# A nanobody interface on an RHS repeat protein

The nanobody covered a surface of strands and adjoining loops on an RHS repeat protein from Sphingomonadaceae, where valine, isoleucine, leucine and proline lay among polar side chains.

Target sequence, possibly a single domain: MTDYEYASSHGGVTRVRGPAVGGVRPETRYSYGQYYAWTRAGSGSSFVRAATPVWLLSSERTCISSAMTSSGCAGGAADQVVTNYQYEAGNASRGSNLLLLGTAVTARNASGQTETLRTCYAYDDQGRRISETSPRANLSSCPS

Starting nanobody: EVQLVESGGGLVQAGGSLRLSCVASGITISDSHMAWYRQPPGNERDWVATILFGFTFYADSVKGRFTVSRDNAKNTLYLQMNSLEPEDTATYYCWDFKRNIWGQGTLVTVSS

Folding the sequences together gives this model.
Amino acid sequence: MTDYEYASSHGGVTRVRGPAVGGVRPETRYSYGQYYAWTRAGSGSSFVRAATPVWLLSSERTCISSAMTSSGCAGGAADQVVTNYQYEAGNASRGSNLLLLGTAVTARNASGQTETLRTCYAYDDQGRRISETSPRANLSSCPS
Amino acid sequence: EVQLVESGGGLVQAGGSLRLSCVASGITISDSHMAWYRQPPGNERDWVATILFGFTFYADSVKGRFTVSRDNAKNTLYLQMNSLEPEDTATYYCWDFKRNIWGQGTLVTVSS
Repeated sequence: MTDYEYASSHGGVTRVRGPAVGGVRPETRYSYGQYYAWTRAGSGSSFVRAATPVWLLSSERTCISSAMTSSGCAGGAADQVVTNYQYEAGNASRGSNLLLLGTAVTARNASGQTETLRTCYAYDDQGRRISETSPRANLSSCPS
Repeated sequence: EVQLVESGGGLVQAGGSLRLSCVASGITISDSHMAWYRQPPGNERDWVATILFGFTFYADSVKGRFTVSRDNAKNTLYLQMNSLEPEDTATYYCWDFKRNIWGQGTLVTVSS
């Protein structure tokens, strides 16, 4: 049996638990943030933050072989995978339609060191995705 | 319909190698959380290896001898097994984490 839980405030899934395998229920937990679009203000070259934010998935966490607990994976950091999502940021000088700029997957690599692999997306003027990078370890963020 | 189909099992002498395949249909396995488990005769299923994005994870008993990989164009998960030991004798299953879907298994027998 697979169980689902949802946030009452925005309806997004917050937890998915599968049936047990070898005594462990596989589980993913999801976290959300509130993000604001920035749209052109009238006839000028400036932008205004939208009055109402959008709830967007900000991160997720799963455990490879151990149980998920309230404090994280029972197997610790070596058993943990965290994905973070990066969206367009805006300000008065720069618009934002909250396009997904990239994902960052963080886990312990084969050498036992924490590594973040980042995939980045680019878009045309109409918001269509036109490129996607291979996952890379040498980026701290995706370009806007 | 989602299906996972394992193949590549067989009889092999200790020290030998085998490559197992798991062909997925009805789902795309690129960037998916996929794993290999094995069930030795008379025992519970044991975790063997996991692949998720560009990360791979291995049970201590197979680390350095087994390699999990995938070919996104063929929608296929692989397990390369080297330096096989009699204790590796088991039915091997591939598993899709998100959907909790298992294949039917492929038997590996390692003789001394």

Numbering is sequential along each chain and follows no antibody scheme. All structures and effects described here were computed, and none was confirmed by experiment. Each trial edited the best design so far, called the template, and was compared with it. Edits were carried forward only where stated.

## The aromatic residues of CDR2

Trial 1, F57L, replaced a CDR2 ring that rested against target Ile64 and Val81. Computed binding went down sharply. The model could not place the variant reliably, so its contacts were unknown, but leucine may have been too small to span these hydrophobic residues.

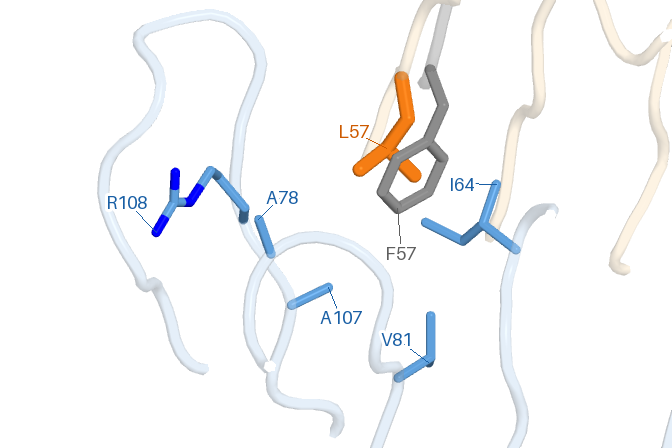
F57L near target Ile64 and Val81, with the old side chain gray, the new one orange and target residues blue. Each close-up shows one of several predicted models, with close polar atoms joined by dashes; the text counts only contacts that most of the models share.

In trial 2, F55I altered the ring lying across target Val105, Ala107, Glu115 and Leu117. The variant was far less likely to bind, by the model, and its placement was uncertain. Branched isoleucine probably could not reproduce the broad, flat face of phenylalanine.

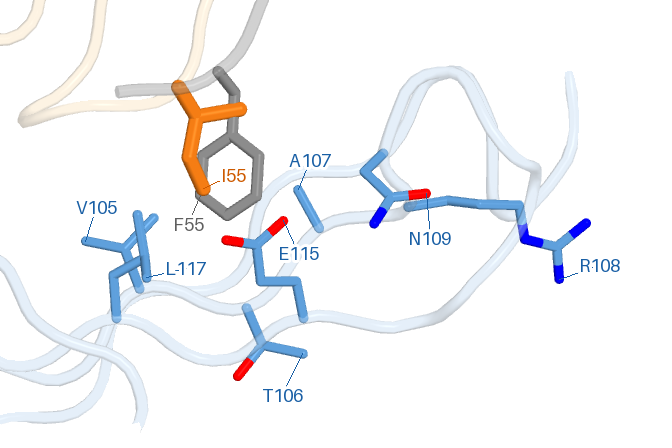
F55I near target Val105, Ala107, Glu115 and Leu117.

Trial 3 combined F57L, again beside target Ile64 and Val81, with N100I at a CDR3 asparagine touching target Pro19. The predicted effect was strongly negative, and no dependable arrangement emerged. F57L had been damaging alone, so little could be learned about N100I.

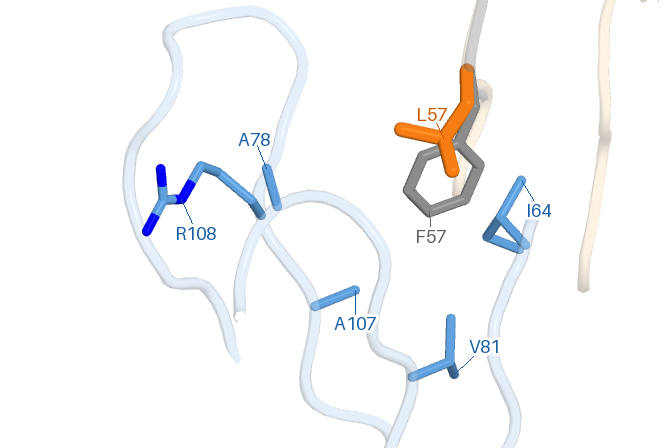
F57L near target Ile64 and Val81, with the variant laid onto the earlier design's pose.

Trial 4, F55Y, added a hydroxyl to the ring over target Val105, Ala107, Glu115 and Leu117. This was computed to be highly unfavorable. The binding geometry was unresolved, although a polar tip might be costly to bury on this largely nonpolar patch.

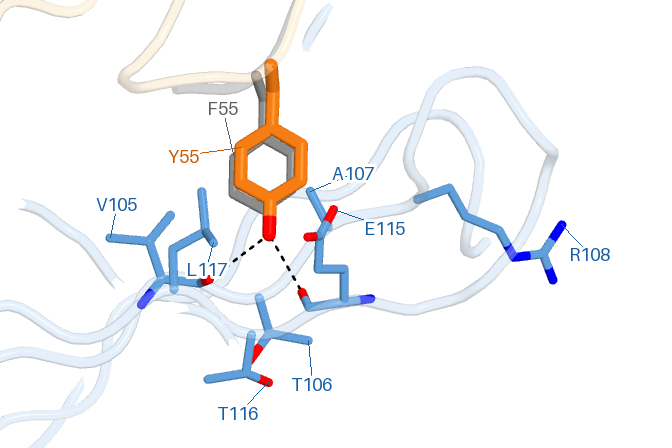
F55Y near target Val105, Ala107 and Leu117.

Trial 5 made F53Y and F55Q, adding polarity at two rings that both touched target Val105, with binder Phe55 covering the wider patch. The pair was predicted to destabilize the complex greatly and gave no trustworthy structure. Losing the ring at 55 could have sufficed, but the edits were not separated.

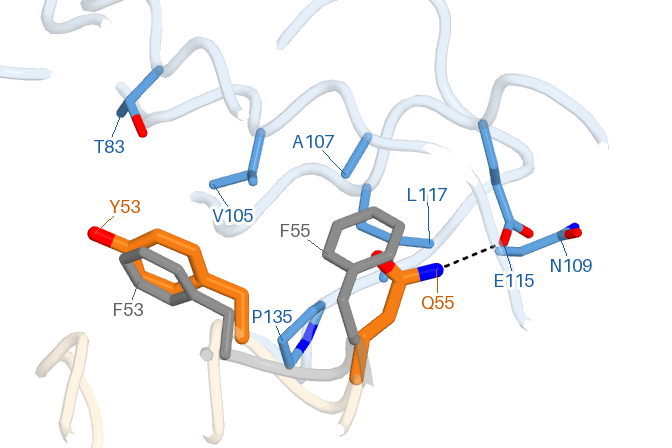
F55Q and F53Y near target Val105, Leu117 and Pro135.

## CDR3 and the neighboring CDR2 contacts

Trial 6, R99N, changed a CDR3 arginine with no persistent target contact. Computed binding went up, and the edit entered the template. Asn99 made no persistent contact either, and binder Phe97 lost its contact with target Glu27. The contacts did not explain the gain.

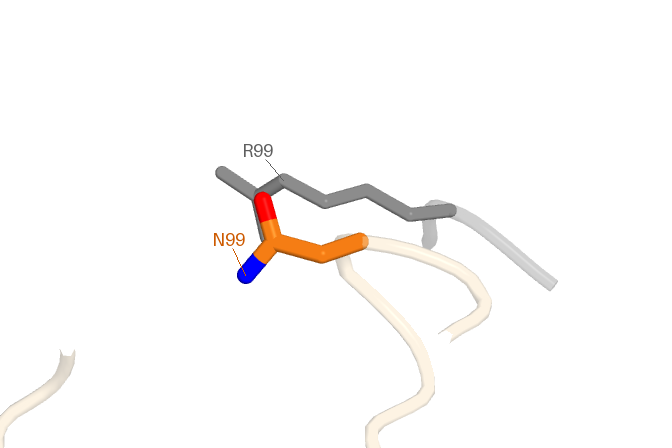
R99N, with no target residue close enough to be drawn.

In this template, binder Phe57 reached target Ala107 as well as Ile64 and Val81, and trial 7 shortened it with F57V. The predicted effect was again strongly negative, with no reliable placement. Like leucine, valine presumably covered too little surface.

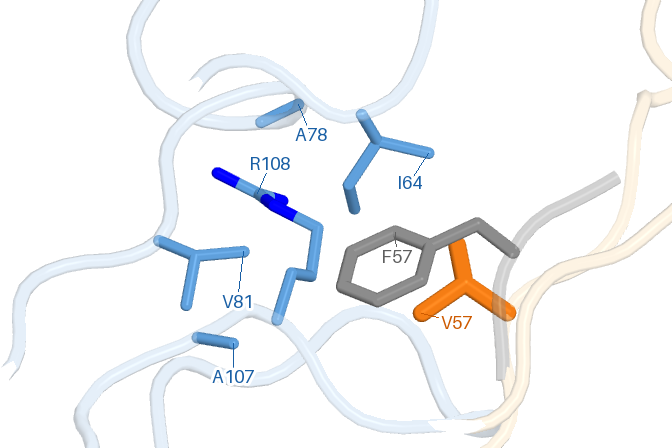
F57V near target Ile64, Val81 and Ala107.

Trial 8, F97L, removed a CDR3 ring that lay against target Pro26. The edit was computed to be unfavorable. Leu97 only grazed target Thr28, apparently giving up the proline contact with little in exchange.

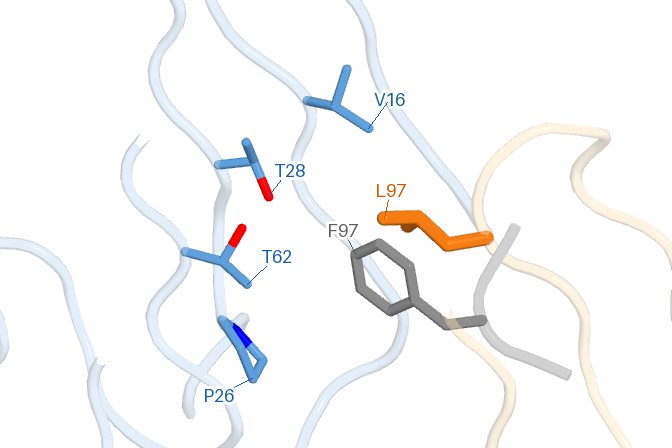
F97L near target Pro26 and Thr28.

Binder Trp95 also leaned on target Pro26, and trial 9 truncated it with W95A. Computed binding was essentially unchanged, and the template was retained. Ala95 had no lasting target contact, which suggested that even a large ring at the interface could contribute little.

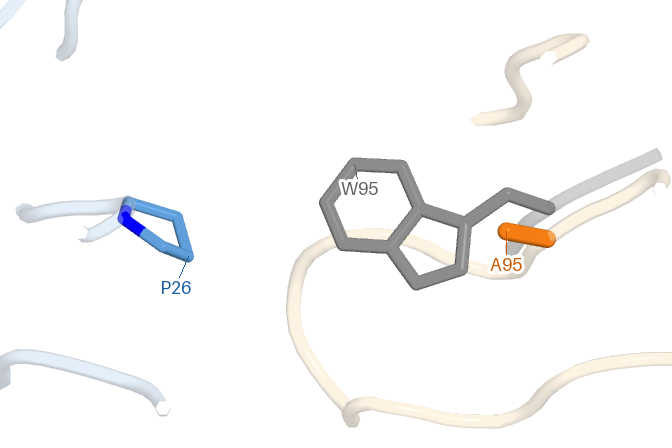
W95A near target Pro26.

Trial 10 repeated F55Y in the current template, where the ring touched target Arg108 and Asn109 in addition to Val105, Ala107, Glu115 and Leu117. The edit was predicted to destabilize the complex severely. Tyr55 hydrogen-bonded to the backbone of target Val105 and Glu115 and kept much of the packing, though not against Arg108 or Glu115. The new bonds apparently did not repay the cost of accommodating the hydroxyl.

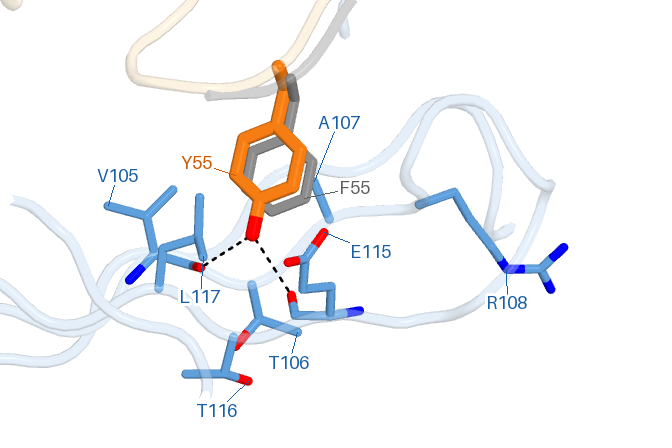
F55Y near target Val105, Arg108 and Glu115.

Trial 11 placed valine over the same target patch through F55V. By the model, this variant was much less likely to bind, and its position could not be established. The result reinforced the inference that the site suited a broad nonpolar ring.

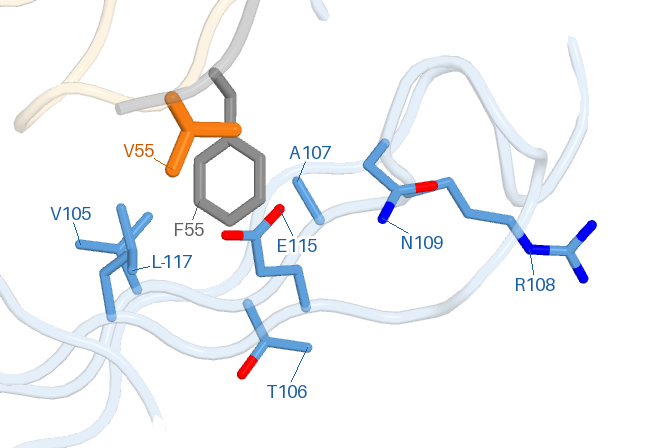
F55V near target Val105, Ala107 and Leu117.

## The surface around target Thr62 and Ile64

Trial 12 paired H33R, at a CDR1 histidine that brushed target Ile64, with F97R, at the ring against target Pro26. The pair was predicted to stabilize the complex and was carried forward. Arg33 hydrogen-bonded to target Thr62 and the Cys63 backbone while lying against Ile64. Arg97 hydrogen-bonded to target Thr28 and the Glu27 backbone and touched Thr62. Binder Phe53 lost contact with target Leu117, as did binder Phe57 with target Val81. Long side chains with several hydrogen-bond donors probably suited these threonines and backbone groups, although neither edit could be credited alone.

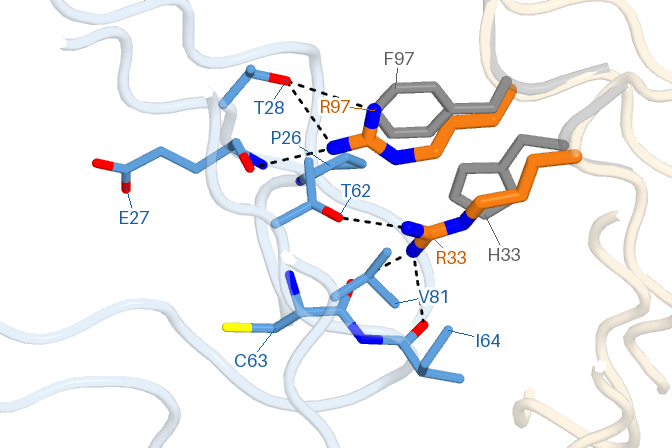
F97R and H33R near target Glu27, Thr28, Thr62, Cys63 and Ile64.

Trial 13 made R33K, at the arginine bonded to target Thr62 and Cys63, and T50L, at a CDR2 threonine touching target Ile64. Computed binding fell steeply. Lys33 formed a salt bridge with target Glu60 in place of its former contacts, while Leu50 still touched Ile64. Binder Arg97 shifted from the target's Glu27 backbone toward Thr62 and Cys63, and binder Phe55 lost target Arg108 and Asn109. Either the altered hydrogen bonding or extra bulk at 50 could have been responsible.

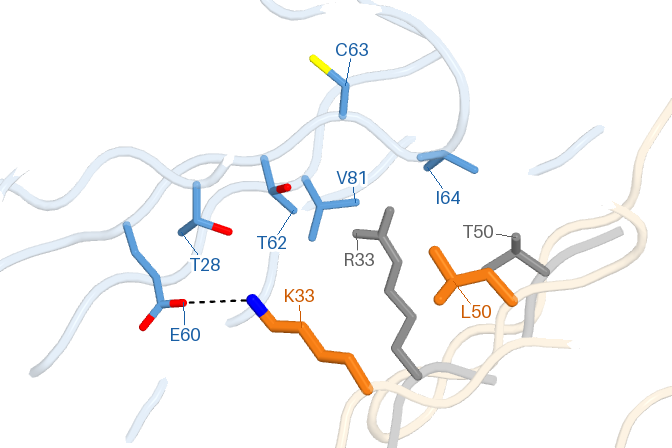
R33K and T50L near target Glu60, Thr62 and Ile64.

## CDR2 between target Leu117 and Ile64

Trial 14 combined S30K, F53L and G54A. Binder Ser30 had no regular target contact, Phe53 touched target Val105 and Pro135, and Gly54 skimmed target Leu117. The predicted effect was positive, and all three edits joined the template. Leu53 kept the ring's contacts and added target Leu117, Ala54 still only skimmed that residue, and Lys30 found no steady partner. A closer fit at 53 was plausible but was not tested separately.

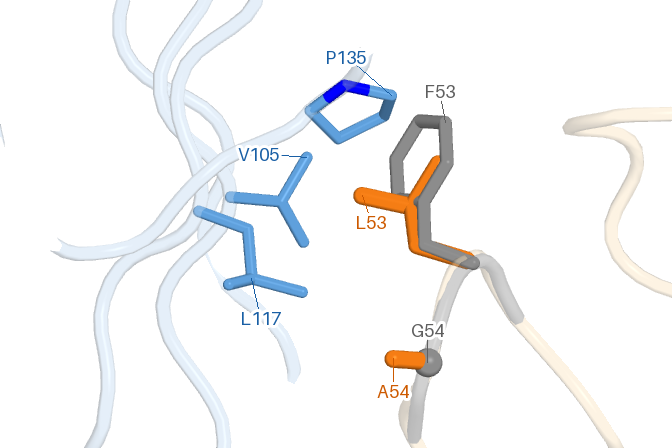
F53L and G54A near target Val105, Leu117 and Pro135.

Trial 15 introduced A54I beside target Leu117, F55L on the patch around target Ala107, and R97G at the arginine bonded to target Glu27 and Thr28. Together they were computed to be unfavorable. Ile54 sat more firmly against Leu117, but Leu55 retained only target Asn109 and Leu117, and Gly97 lost the arginine's contacts. These losses probably outweighed the gains, which included a salt bridge from binder Lys30 to target Glu132.

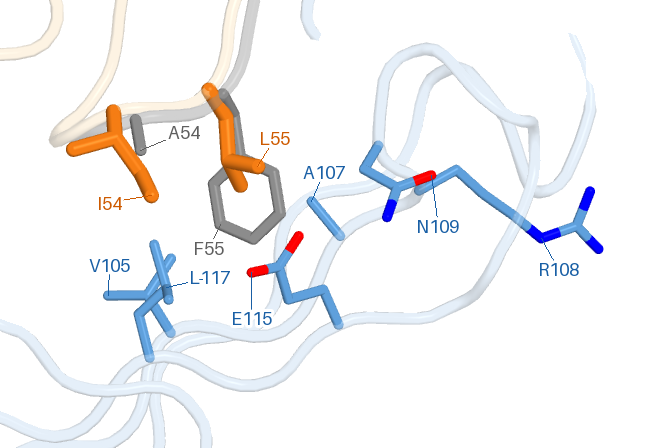
F55L and A54I near target Ala107, Asn109 and Leu117.

Trial 16 made T50W beside target Ile64, F57E at the ring touching target Ile64 and Ala107, and W95L beside target Pro26. The variant was far less likely to bind, by the model. Trp50 reached target Ile64 and Val81, Glu57 kept only Ile64, and Leu95 made no lasting contact. Binder Leu52 left target Val81, and binder Arg97 lost its hydrogen bonds. Replacing a ring with a charge on a hydrophobic surface was a likely cause, though crowding at 50 may have contributed.

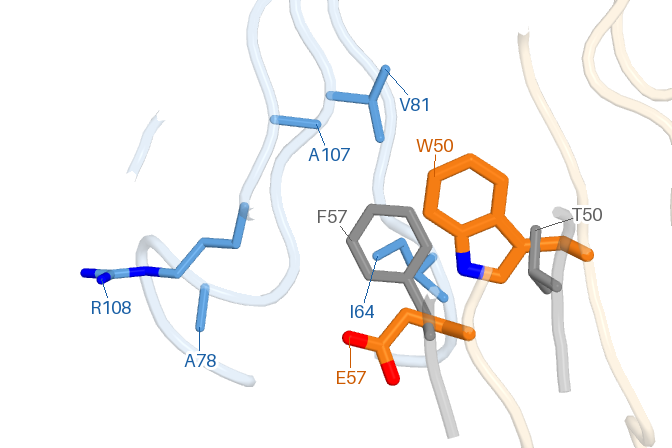
F57E and T50W near target Ile64, Val81 and Ala107.

Trial 17, T50K, lengthened the threonine resting on target Ile64. The predicted effect was negative. Lys50 kept that contact and hydrogen-bonded to the Ile64 backbone, but binder Trp47 lost target Ile64 and binder Leu52 lost target Val81. The longer side chain seemed to disturb its neighbors' packing.

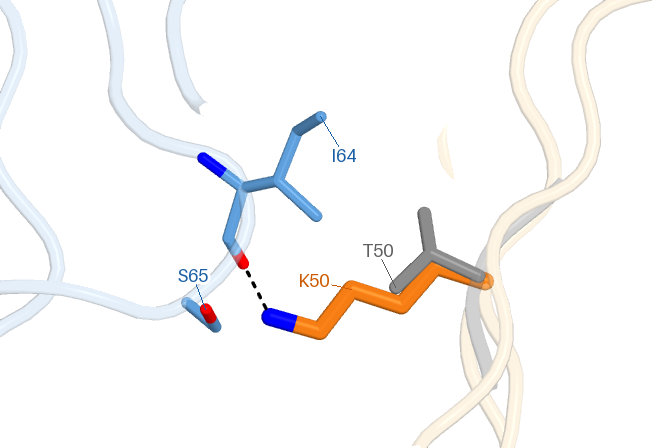
T50K near target Ile64 and Ser65.

## The interface as a whole

The best design came from trial 14 and carried S30K, H33R, F53L, G54A, F97R and R99N. It had a confidently modelled interface and was predicted to be far more likely to bind than the starting nanobody.

Final nanobody: EVQLVESGGGLVQAGGSLRLSCVASGITIKDSRMAWYRQPPGNERDWVATILLAFTFYADSVKGRFTVSRDNAKNTLYLQMNSLEPEDTATYYCWDRKNNIWGQGTLVTVSS

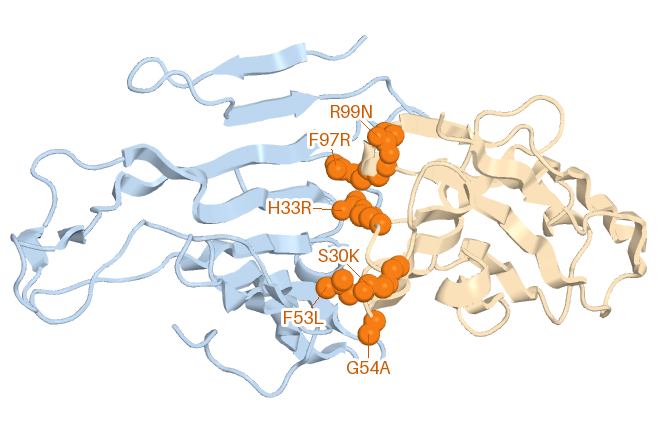
The final complex, with the target pale blue, the binder pale orange and side chains that differ from the start as orange spheres.

The predictions favored a hydrophobic CDR2 flanked by hydrogen-bond donors. Binder positions 55 and 57 were best served by phenylalanine, the first over target Val105, Ala107 and Leu117, and the second against target Ile64 and Ala107. Arginines at 33 and 97, introduced together, suited the target's Thr28, Thr62 and nearby backbone. Leucine fitted at 53, asparagine was preferred to arginine at 99 for unclear reasons, and the ring at 95 was dispensable when tested. Framework Tyr37 and Trp102 covered target Val21, and framework Trp47 met target Ile64 and Ser65, but none was varied.

The predictions argued against aliphatic or polar replacements at 55 and 57, including tyrosine at 55, and against enlarging Thr50, although only lysine was tried there alone. They also discouraged accepting a new hydrogen bond or salt bridge at the expense of existing packing.